Student: The target is an ABM domain-containing protein from Bacteroidota: MKPATAFPLLLAGALLAYSCSRPAGKAPAAAPQNMMIRLSEIEIEPRYLAEYTAILREESASSVRLEPGVISIYPMQQQAAPQQIRILEIYASQEAYQAHLKTPHFQKYKTSTLPMVKALRLIDMQAIDPATMPALFRKLQR

The starting binder is a nanobody, numbered sequentially along its chain: QVQLVETGGGLVQPGGSLRLSCTASGFTYNIPLMTWYRQAPGKQRELVAVIFIENNNTNYTDSVRGRFTISRDNTKNMVYLQMNSLKPEDTAVYYCNVDYSSSWGQGTQVTVSS

Structure prediction before any mutation:
């Protein structure tokens, strides 16, 4: 088995899963190994929960819509304790994360909500199976 | 990797003032924001203040608004926390942070006690 034989197969046979993660050819898809993944754990002062949730919804929607480098800002709350917020954050790269921090919609979110936050913990994460991630989200577009 | 050094803590009486300083070094990009946190004994670390570097926009938690001021020195990569009208409940270790990162300095102890 010759090493040179593997080169042509990579060029010709690579109808890889990375092609499946992109809408019709244009979007700058993240390389999965370059993604920055973070779980945000946020406790909200209960009196602010409704206001915070509305602001968070707007920020997450704006970020995903306006920033190609924001793959996910996916806010969730515990069912039994809705003041306990969890956000799955996925950025295409460290550079995409830095760009996100400079956007007007992120700055508005942080300046508006800082008084509402009782506790914040940011947990750096690594994907166990990044290759499956695009298929999961496509199921929502049926 | 960013290294963070906090200074300026100390023991002060209620109603007193302190100015904390933070030096951030070892970064290879323009820092978009810096923050101050504090951690009282037995409590989780809590946000105190944020400053956005490009436009100097700031905000504070309600417990410190009107008493604390975050500011920066563009020429020295430094951020400050001016703390006025200090109260016993402000007693904590104070930490600065860059970009909401997971990197932390040793912090600086502030103790407000009569």
């Amino acid at each position: 088995m010759k090493p040179a034989t593997a080169f042509p197969l990579l060029l010709a046979g690579a109808l890889l899963a990375y092609s499946c993660s992109r809408p019709a050819g244009k979007a700058p898809a993240a390389a999965p190994q370059n993604m920055m993944i973070r779980l945000s754990e946020i406790e909200i002062e209960p009196r602010y929960l409704a206001e915070y949730t509305a602001i968070l919804r707007e920020e997450s929607a704006s970020s995903v819509r306006l920033e190609p480098g924001v793959i996910s800002i996916y806010p969730m709350q515990q069912q039994a304790a809705p003041q306990q917020i969890r956000i799955l954050e996925i950025y295409a790269s460290q550079e995409a994360y830095q760009a996100h921090l400079k956007t007007p919609h992120f700055q508005k979110y942080k300046t508006s909500t800082l008084p509402m936050v009782k506790a914040l913990r940011l947990i750096d994460m690594q994907a166990i199976d990044p290759a499956t991630m695009p298929a999961l989200f496509r199921k929502l577009q049926r | 990797q960013v290294q963070l050094v906090e200074t300026g803590g100390g023991l002060v009486q209620p109603g007193g003032s302190l100015r904390l300083s933070c030096t951030a070094s070892g970064f290879t990009y323009n820092i978009p924001l810096m923050t101050w946190y504090r951690q009282a004994p037995g409590k989780q670390r809590e946000l105190v203040a944020v400053i956005f570097i490009e436009n100097n926009n700031t905000n504070y938690t309600d417990s410190v608004r009107g008493r604390f001021t975050i500011s920066r020195d563009n020429t020295k990569n430094m951020v400050y926390l001016q703390m006025n009208s200090l109260k016993p409940e402000d007693t904590a270790v104070y930490y600065c942070n860059v970009d909401y990162s997971s990197s932390w300095g040793q912090g600086t102890q502030v103790t407000v006690s009569s």

Tutor: All the structures and binding effects here come from computation, not from measurement.

Student: The first trial makes the binder swaps V50I and D99F. V50 rests against target L114, while D99 touches target L101 and hydrogen-bonds to Q98 and, through its backbone, Y97. What happens?

Tutor: Predicted affinity falls sharply, and no reliable pose emerges. Phenylalanine may be too bulky for that small polar site, though either swap could be responsible. The starting design remains our template, the best so far.

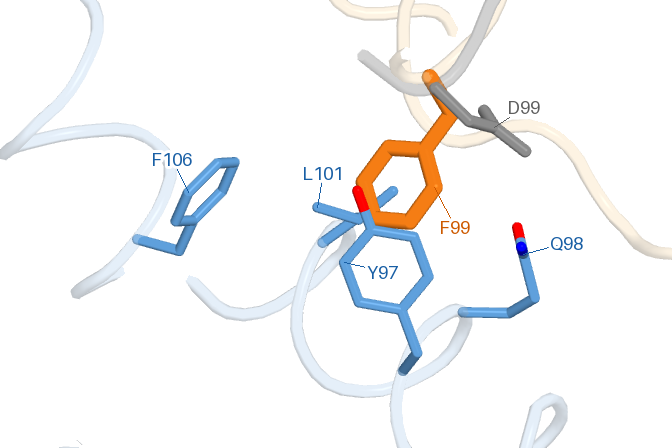
Binder swap D99F beside target Y97, Q98 and L101, with the old side chain gray, the new one orange and target residues blue. Here and below, any dashes link polar atoms that lie close in one sampled model; the discussion ignores those that don't recur across predictions.

Student: What about P32A with F52W? P32 contacts target L101 and K102, and F52 lies against target F106, Q107, K110 and T111.

Tutor: Predicted affinity rises, and both swaps enter the template. A32 keeps proline's contacts. W52 gives up T111 but hydrogen-bonds to the target's L101 backbone, which a phenylalanine ring cannot do. Binder E54 gains a salt bridge to target K102, while binder V50 loosens from L114. The new polar links may explain the gain, but neither swap is tested alone.

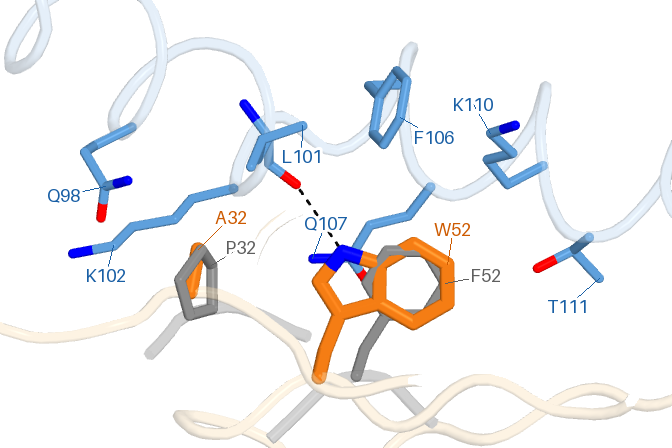
F52W and P32A with target L101, K102, F106, Q107 and K110.

Student: Next come L33G and D99Q. Both old residues touch target L101, and D99 also bonds to Y97 and Q98.

Tutor: There is a large fall in predicted affinity, with no dependable pose. Glycine removes a hydrophobic side chain, and glutamine may reach too far to copy aspartate's bonding.

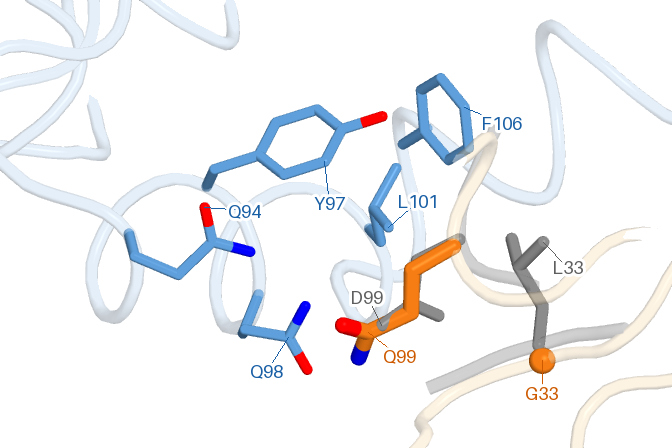
D99Q and L33G near target Y97, Q98 and L101.

Student: And V50W with Y100W? V50 now only grazes target L114. Y100 sits against target F106, K110 and L122, its backbone bonded to R38.

Tutor: Predicted affinity falls steeply. The binder's placement is uncertain, so it is only an inference that one or both tryptophans lack room.

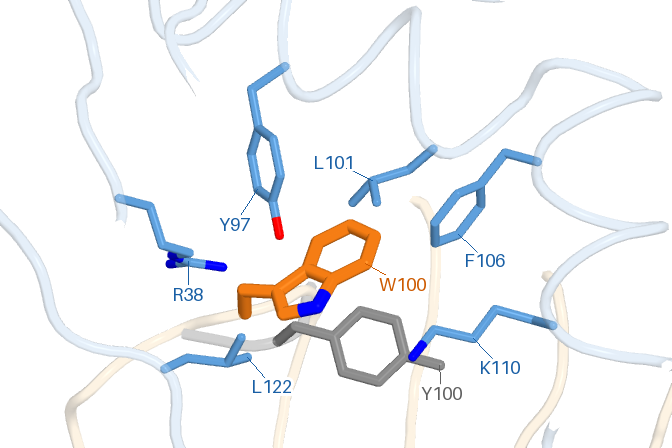
Y100W among target R38, F106, K110 and L122.

Student: How do L33K and D99T fare, replacing two contacts with target L101 and the side chain bonded to Q98?

Tutor: Predicted affinity falls far below the template's, without a trustworthy pose. Lysine brings a charge to a hydrophobic contact, and branched threonine may be a poor substitute for aspartate.

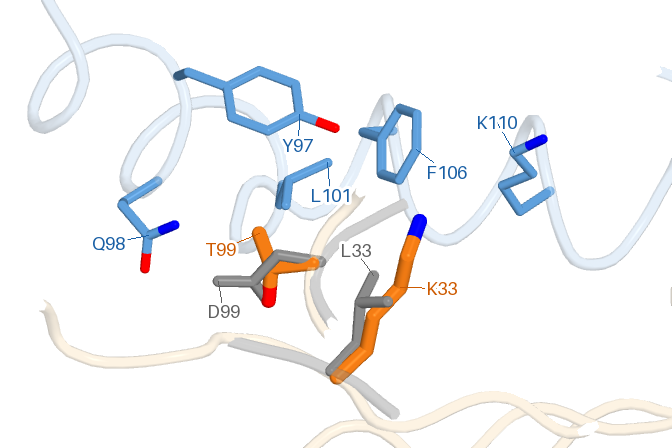
D99T and L33K beside target Y97, Q98, L101 and F106.

Student: Suppose those same neighbors of target L101 get L33Q and D99N instead?

Tutor: Predicted affinity falls. N99 keeps aspartate's contacts, but Q33 finds no steady partner. The binder's E54 salt bridge, W52 hydrogen bond and A32 contact with K102 disappear, although its L47 gains target V117 and L120, and V50 regains L114. Losing the hydrophobic leucine seems the likelier cause.

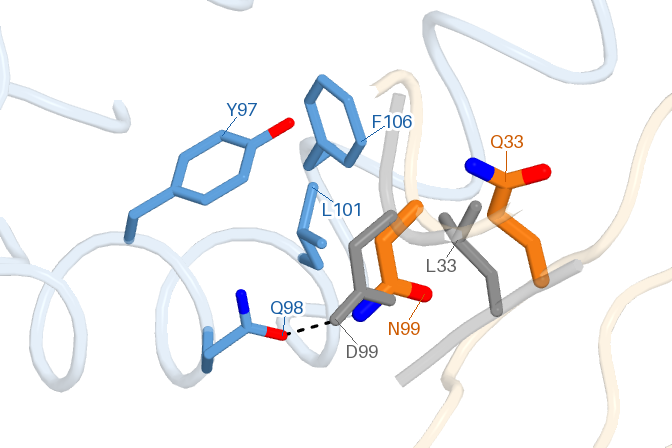
D99N and L33Q with target Y97, Q98 and L101.

Student: Then Y100G and S102M? Y100's ring meets target F106, K110 and L122, and S102 hydrogen-bonds to target D124.

Tutor: The fall in predicted affinity is large, and the pose is unresolved. Removing the ring probably leaves a gap, and methionine has no hydroxyl to offer D124.

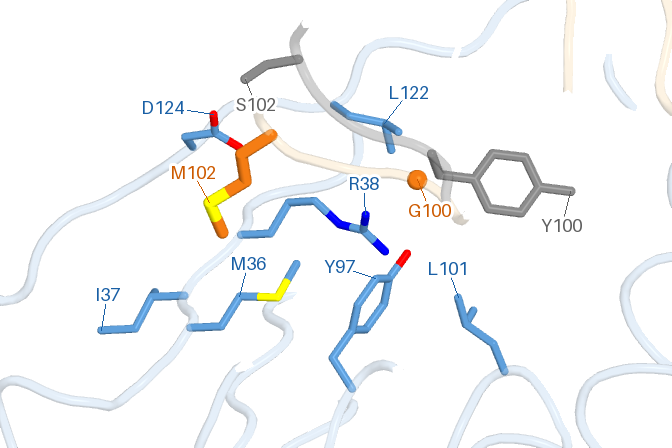
Y100G and S102M near target R38, L122 and D124.

Student: What of I31Q with E54K? I31 brushes target Q98, and E54 forms the salt bridge with target K102.

Tutor: Predicted affinity falls heavily, leaving no convincing complex. Two facing lysines might repel, but losing isoleucine could also unsettle the binder's CDR1 loop.

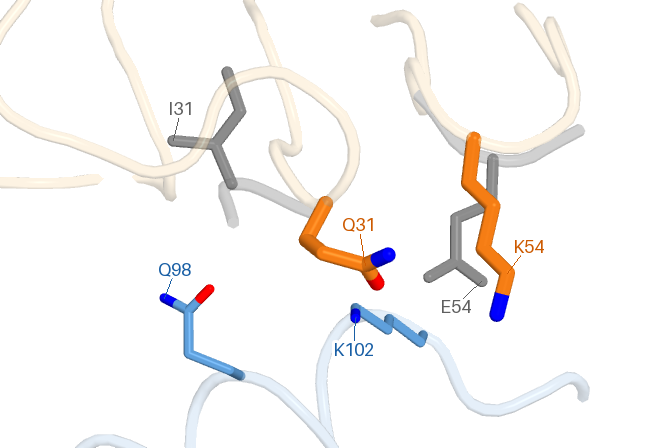
E54K and I31Q beside target Q98 and K102.

Student: Now A32L and D99L. A32 touches target L101 and K102, while D99 engages Y97, Q98 and L101.

Tutor: Predicted affinity falls a long way, with no clear pose. Leucine may crowd position 32, and at 99 its side chain cannot hydrogen-bond.

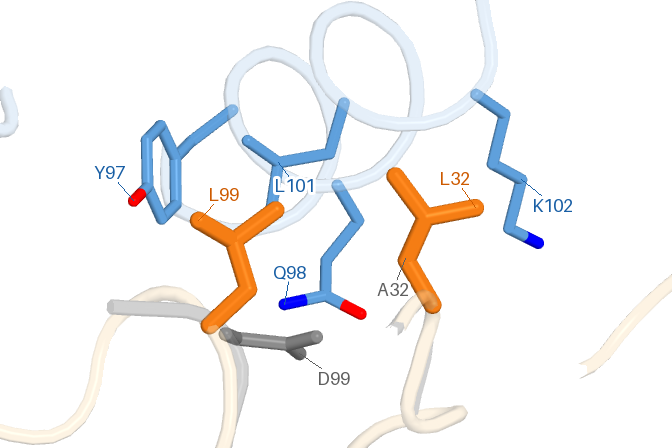
D99L and A32L with target Y97, Q98, L101 and K102.

Student: How about L33W and Y100R? L33 leans on target L101, and Y100 on F106, K110 and L122.

Tutor: This pair brings a sharp fall in predicted affinity, and the contacts are uncertain. Arginine may be unwelcome near the target's positive R38 and K110, or tryptophan may be oversized at 33.

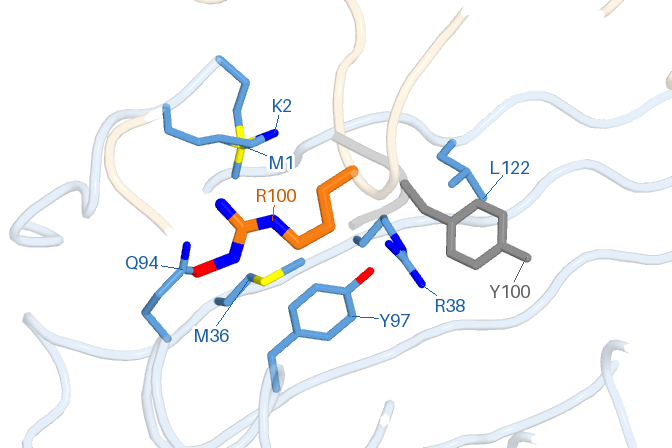
Y100R near target M36, R38, Y97 and L122.

Student: And I31L with W52L? I31 skims target Q98, while W52 bonds to the target's L101 backbone and covers F106, Q107 and K110.

Tutor: Predicted affinity falls greatly, and no pose is reliable. In this template, the smaller leucine may leave that helical surface uncovered, though I31L could contribute.

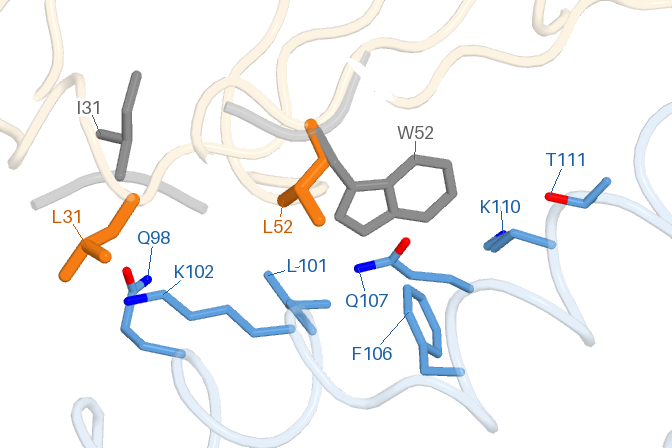
W52L and I31L beside target Q98, L101, F106, Q107 and K110.

Student: What if W52N replaces that same ring, while S102K replaces the serine bonded to target D124?

Tutor: Predicted affinity falls sharply, and the binder sits differently. Its new K102 forms a salt bridge with target D124 and contacts M36 and Y97, but N52 scarcely reaches T111 and L114. The new charge pair apparently cannot make up for the lost packing.

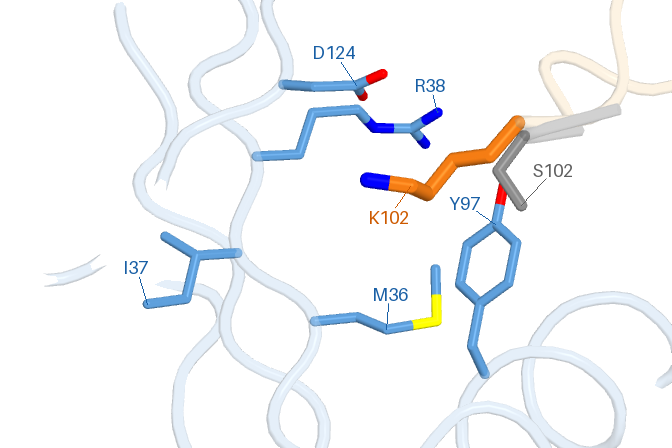
S102K with target M36, Y97 and D124, the old binder overlaid on the new pose.

Student: Next are V50A and E54Q. V50 lightly touches target L114, and E54 pairs with target K102.

Tutor: Predicted affinity holds about level, so the template stays. A50 still grazes L114, and Q54 only brushes K102 and Q107. Binder L33's contact and W52's bond with target L101 go, as does binder L47's contact with L114. The contacts don't explain the tie, but the salt bridge looks dispensable.

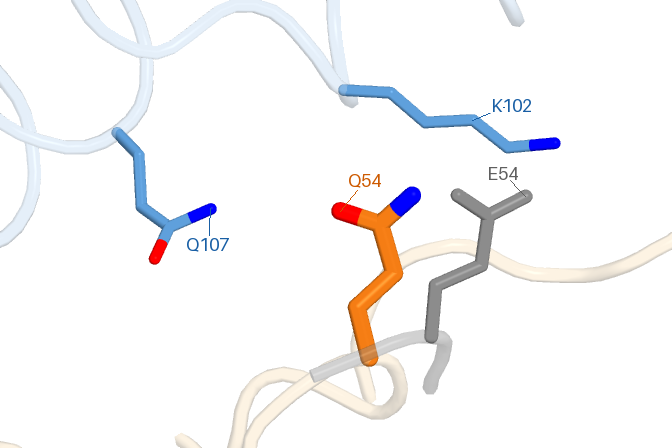
E54Q beside target K102 and Q107.

Student: What about D99V with S101E? D99 meets target Y97, Q98 and L101, while S101 just reaches target R38.

Tutor: A steep fall in predicted affinity follows, with no settled pose. Valine loses the polar side chain at 99, which may matter, although glutamate's effect cannot be separated out.

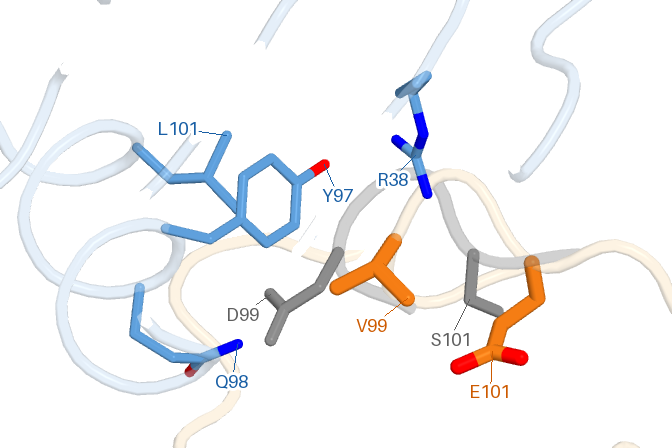
D99V and S101E near target R38, Y97, Q98 and L101.

Student: And Y100F with S102T? Y100 contacts target R38, F106, K110 and L122, and S102 bonds to D124.

Tutor: Predicted affinity rises, and the template takes both swaps. F100 keeps tyrosine's contacts, so that hydroxyl seems unnecessary. T102 preserves the hydrogen bond and adds packing against target L122 and D124, plausibly through its extra methyl group. Either swap may supply the gain.

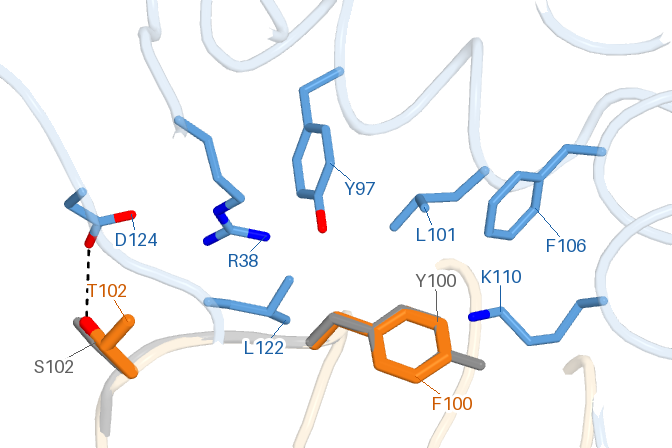
Y100F and S102T among target R38, F106, K110, L122 and D124.

Student: Now A32P and L33F. Both old residues touch target L101, and A32 also touches K102.

Tutor: Predicted affinity falls far, and the pose is in doubt. Rigid proline and bulky binder W52 may leave a new ring too little room.

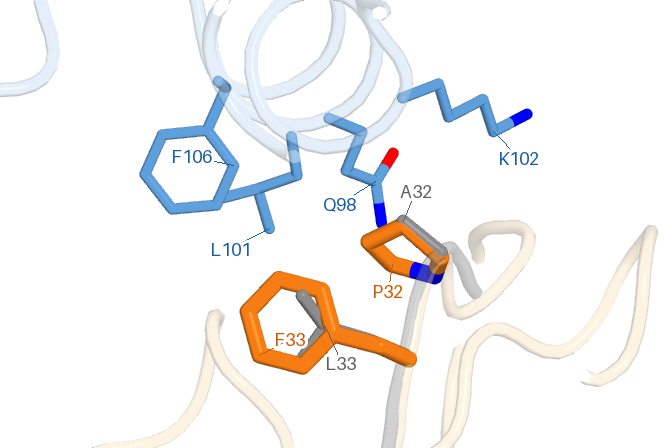
L33F and A32P beside target L101, K102 and F106.

Student: What about L33F with W52L? L33 touches target L101, while W52 bonds to that residue's backbone and lies across F106, Q107 and K110.

Tutor: Predicted affinity rises, and both join the template. F33 spans target L101, F106, Q107 and K110, while L52 keeps only Q107. Binder N30 gains a backbone bond to target K102 as A32 and E54 let go of it, and binder L47 shifts from L114 to V117 and L120. Each swap fares badly in another pairing, which suggests cooperation: shrinking 52 makes room for a ring at 33 to take over its surface.

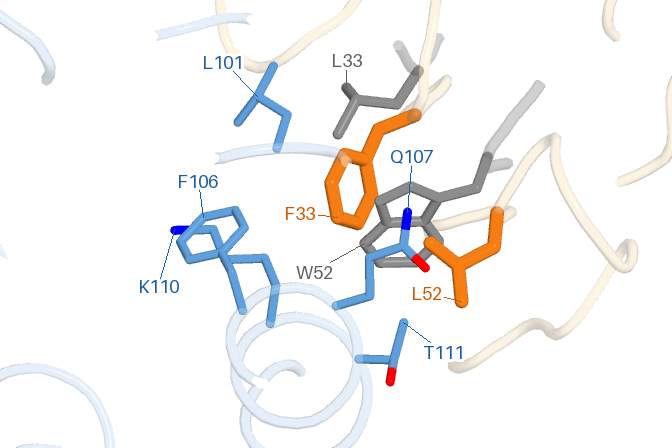
L33F and W52L with target L101, F106, Q107 and K110.

Student: And N30W with E54R? N30's backbone bonds to target K102, and E54 now just brushes target Q107.

Tutor: Predicted affinity is essentially unchanged, so neither is kept. W30 retains the backbone bond and rests against K102, and R54 hydrogen-bonds to Q107, while binder L47 loses V117. These added contacts seem to count for little.

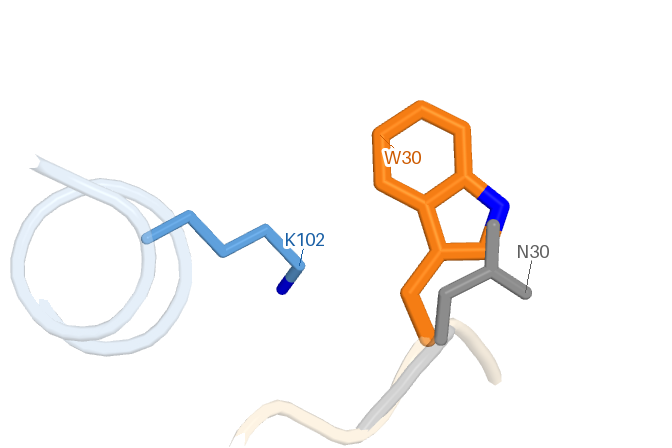
N30W beside target K102.

Student: Which design is best overall?

Tutor: The template carrying P32A, L33F, F52L, Y100F and S102T relative to the start. Its predicted affinity is far higher, and its modelled interface is confident: QVQLVETGGGLVQPGGSLRLSCTASGFTYNIAFMTWYRQAPGKQRELVAVILIENNNTNYTDSVRGRFTISRDNTKNMVYLQMNSLKPEDTAVYYCNVDFSTSWGQGTQVTVSS

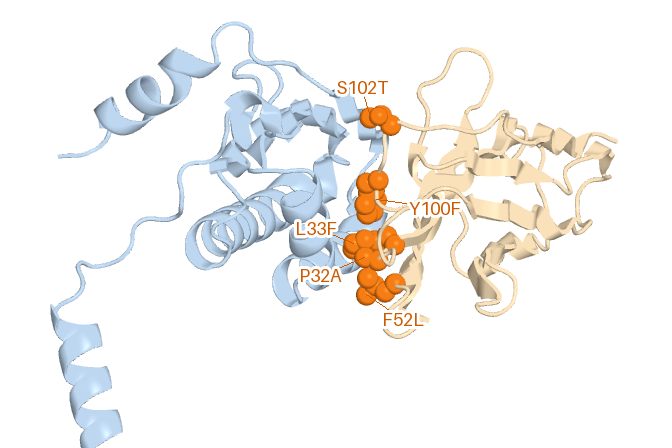
The whole final complex, with the target pale blue, the binder pale orange and side chains that differ from the start as orange spheres.

Student: So what does this target want from a binder?

Tutor: The predictions favor one aromatic ring against the target's helical patch of L101, F106, Q107 and K110, best supplied by binder F33 with small A32 and moderate L52 nearby. In CDR3, they favor aspartate at 99, phenylalanine at 100 and threonine at 102, giving backbone bonds to target Y97 and R38, packing against K110 and L122, and a hydrogen bond to D124. Binder L47 and V50 add hydrophobic contacts, while 30 and 54 look more tolerant.

Although every swap comes paired, the predictions argue against glycine or polar residues at 33, hydrophobic residues at 99, and glycine, arginine or tryptophan at 100. They also favor choosing 33 and 52 together, avoiding large rings at both or at neither.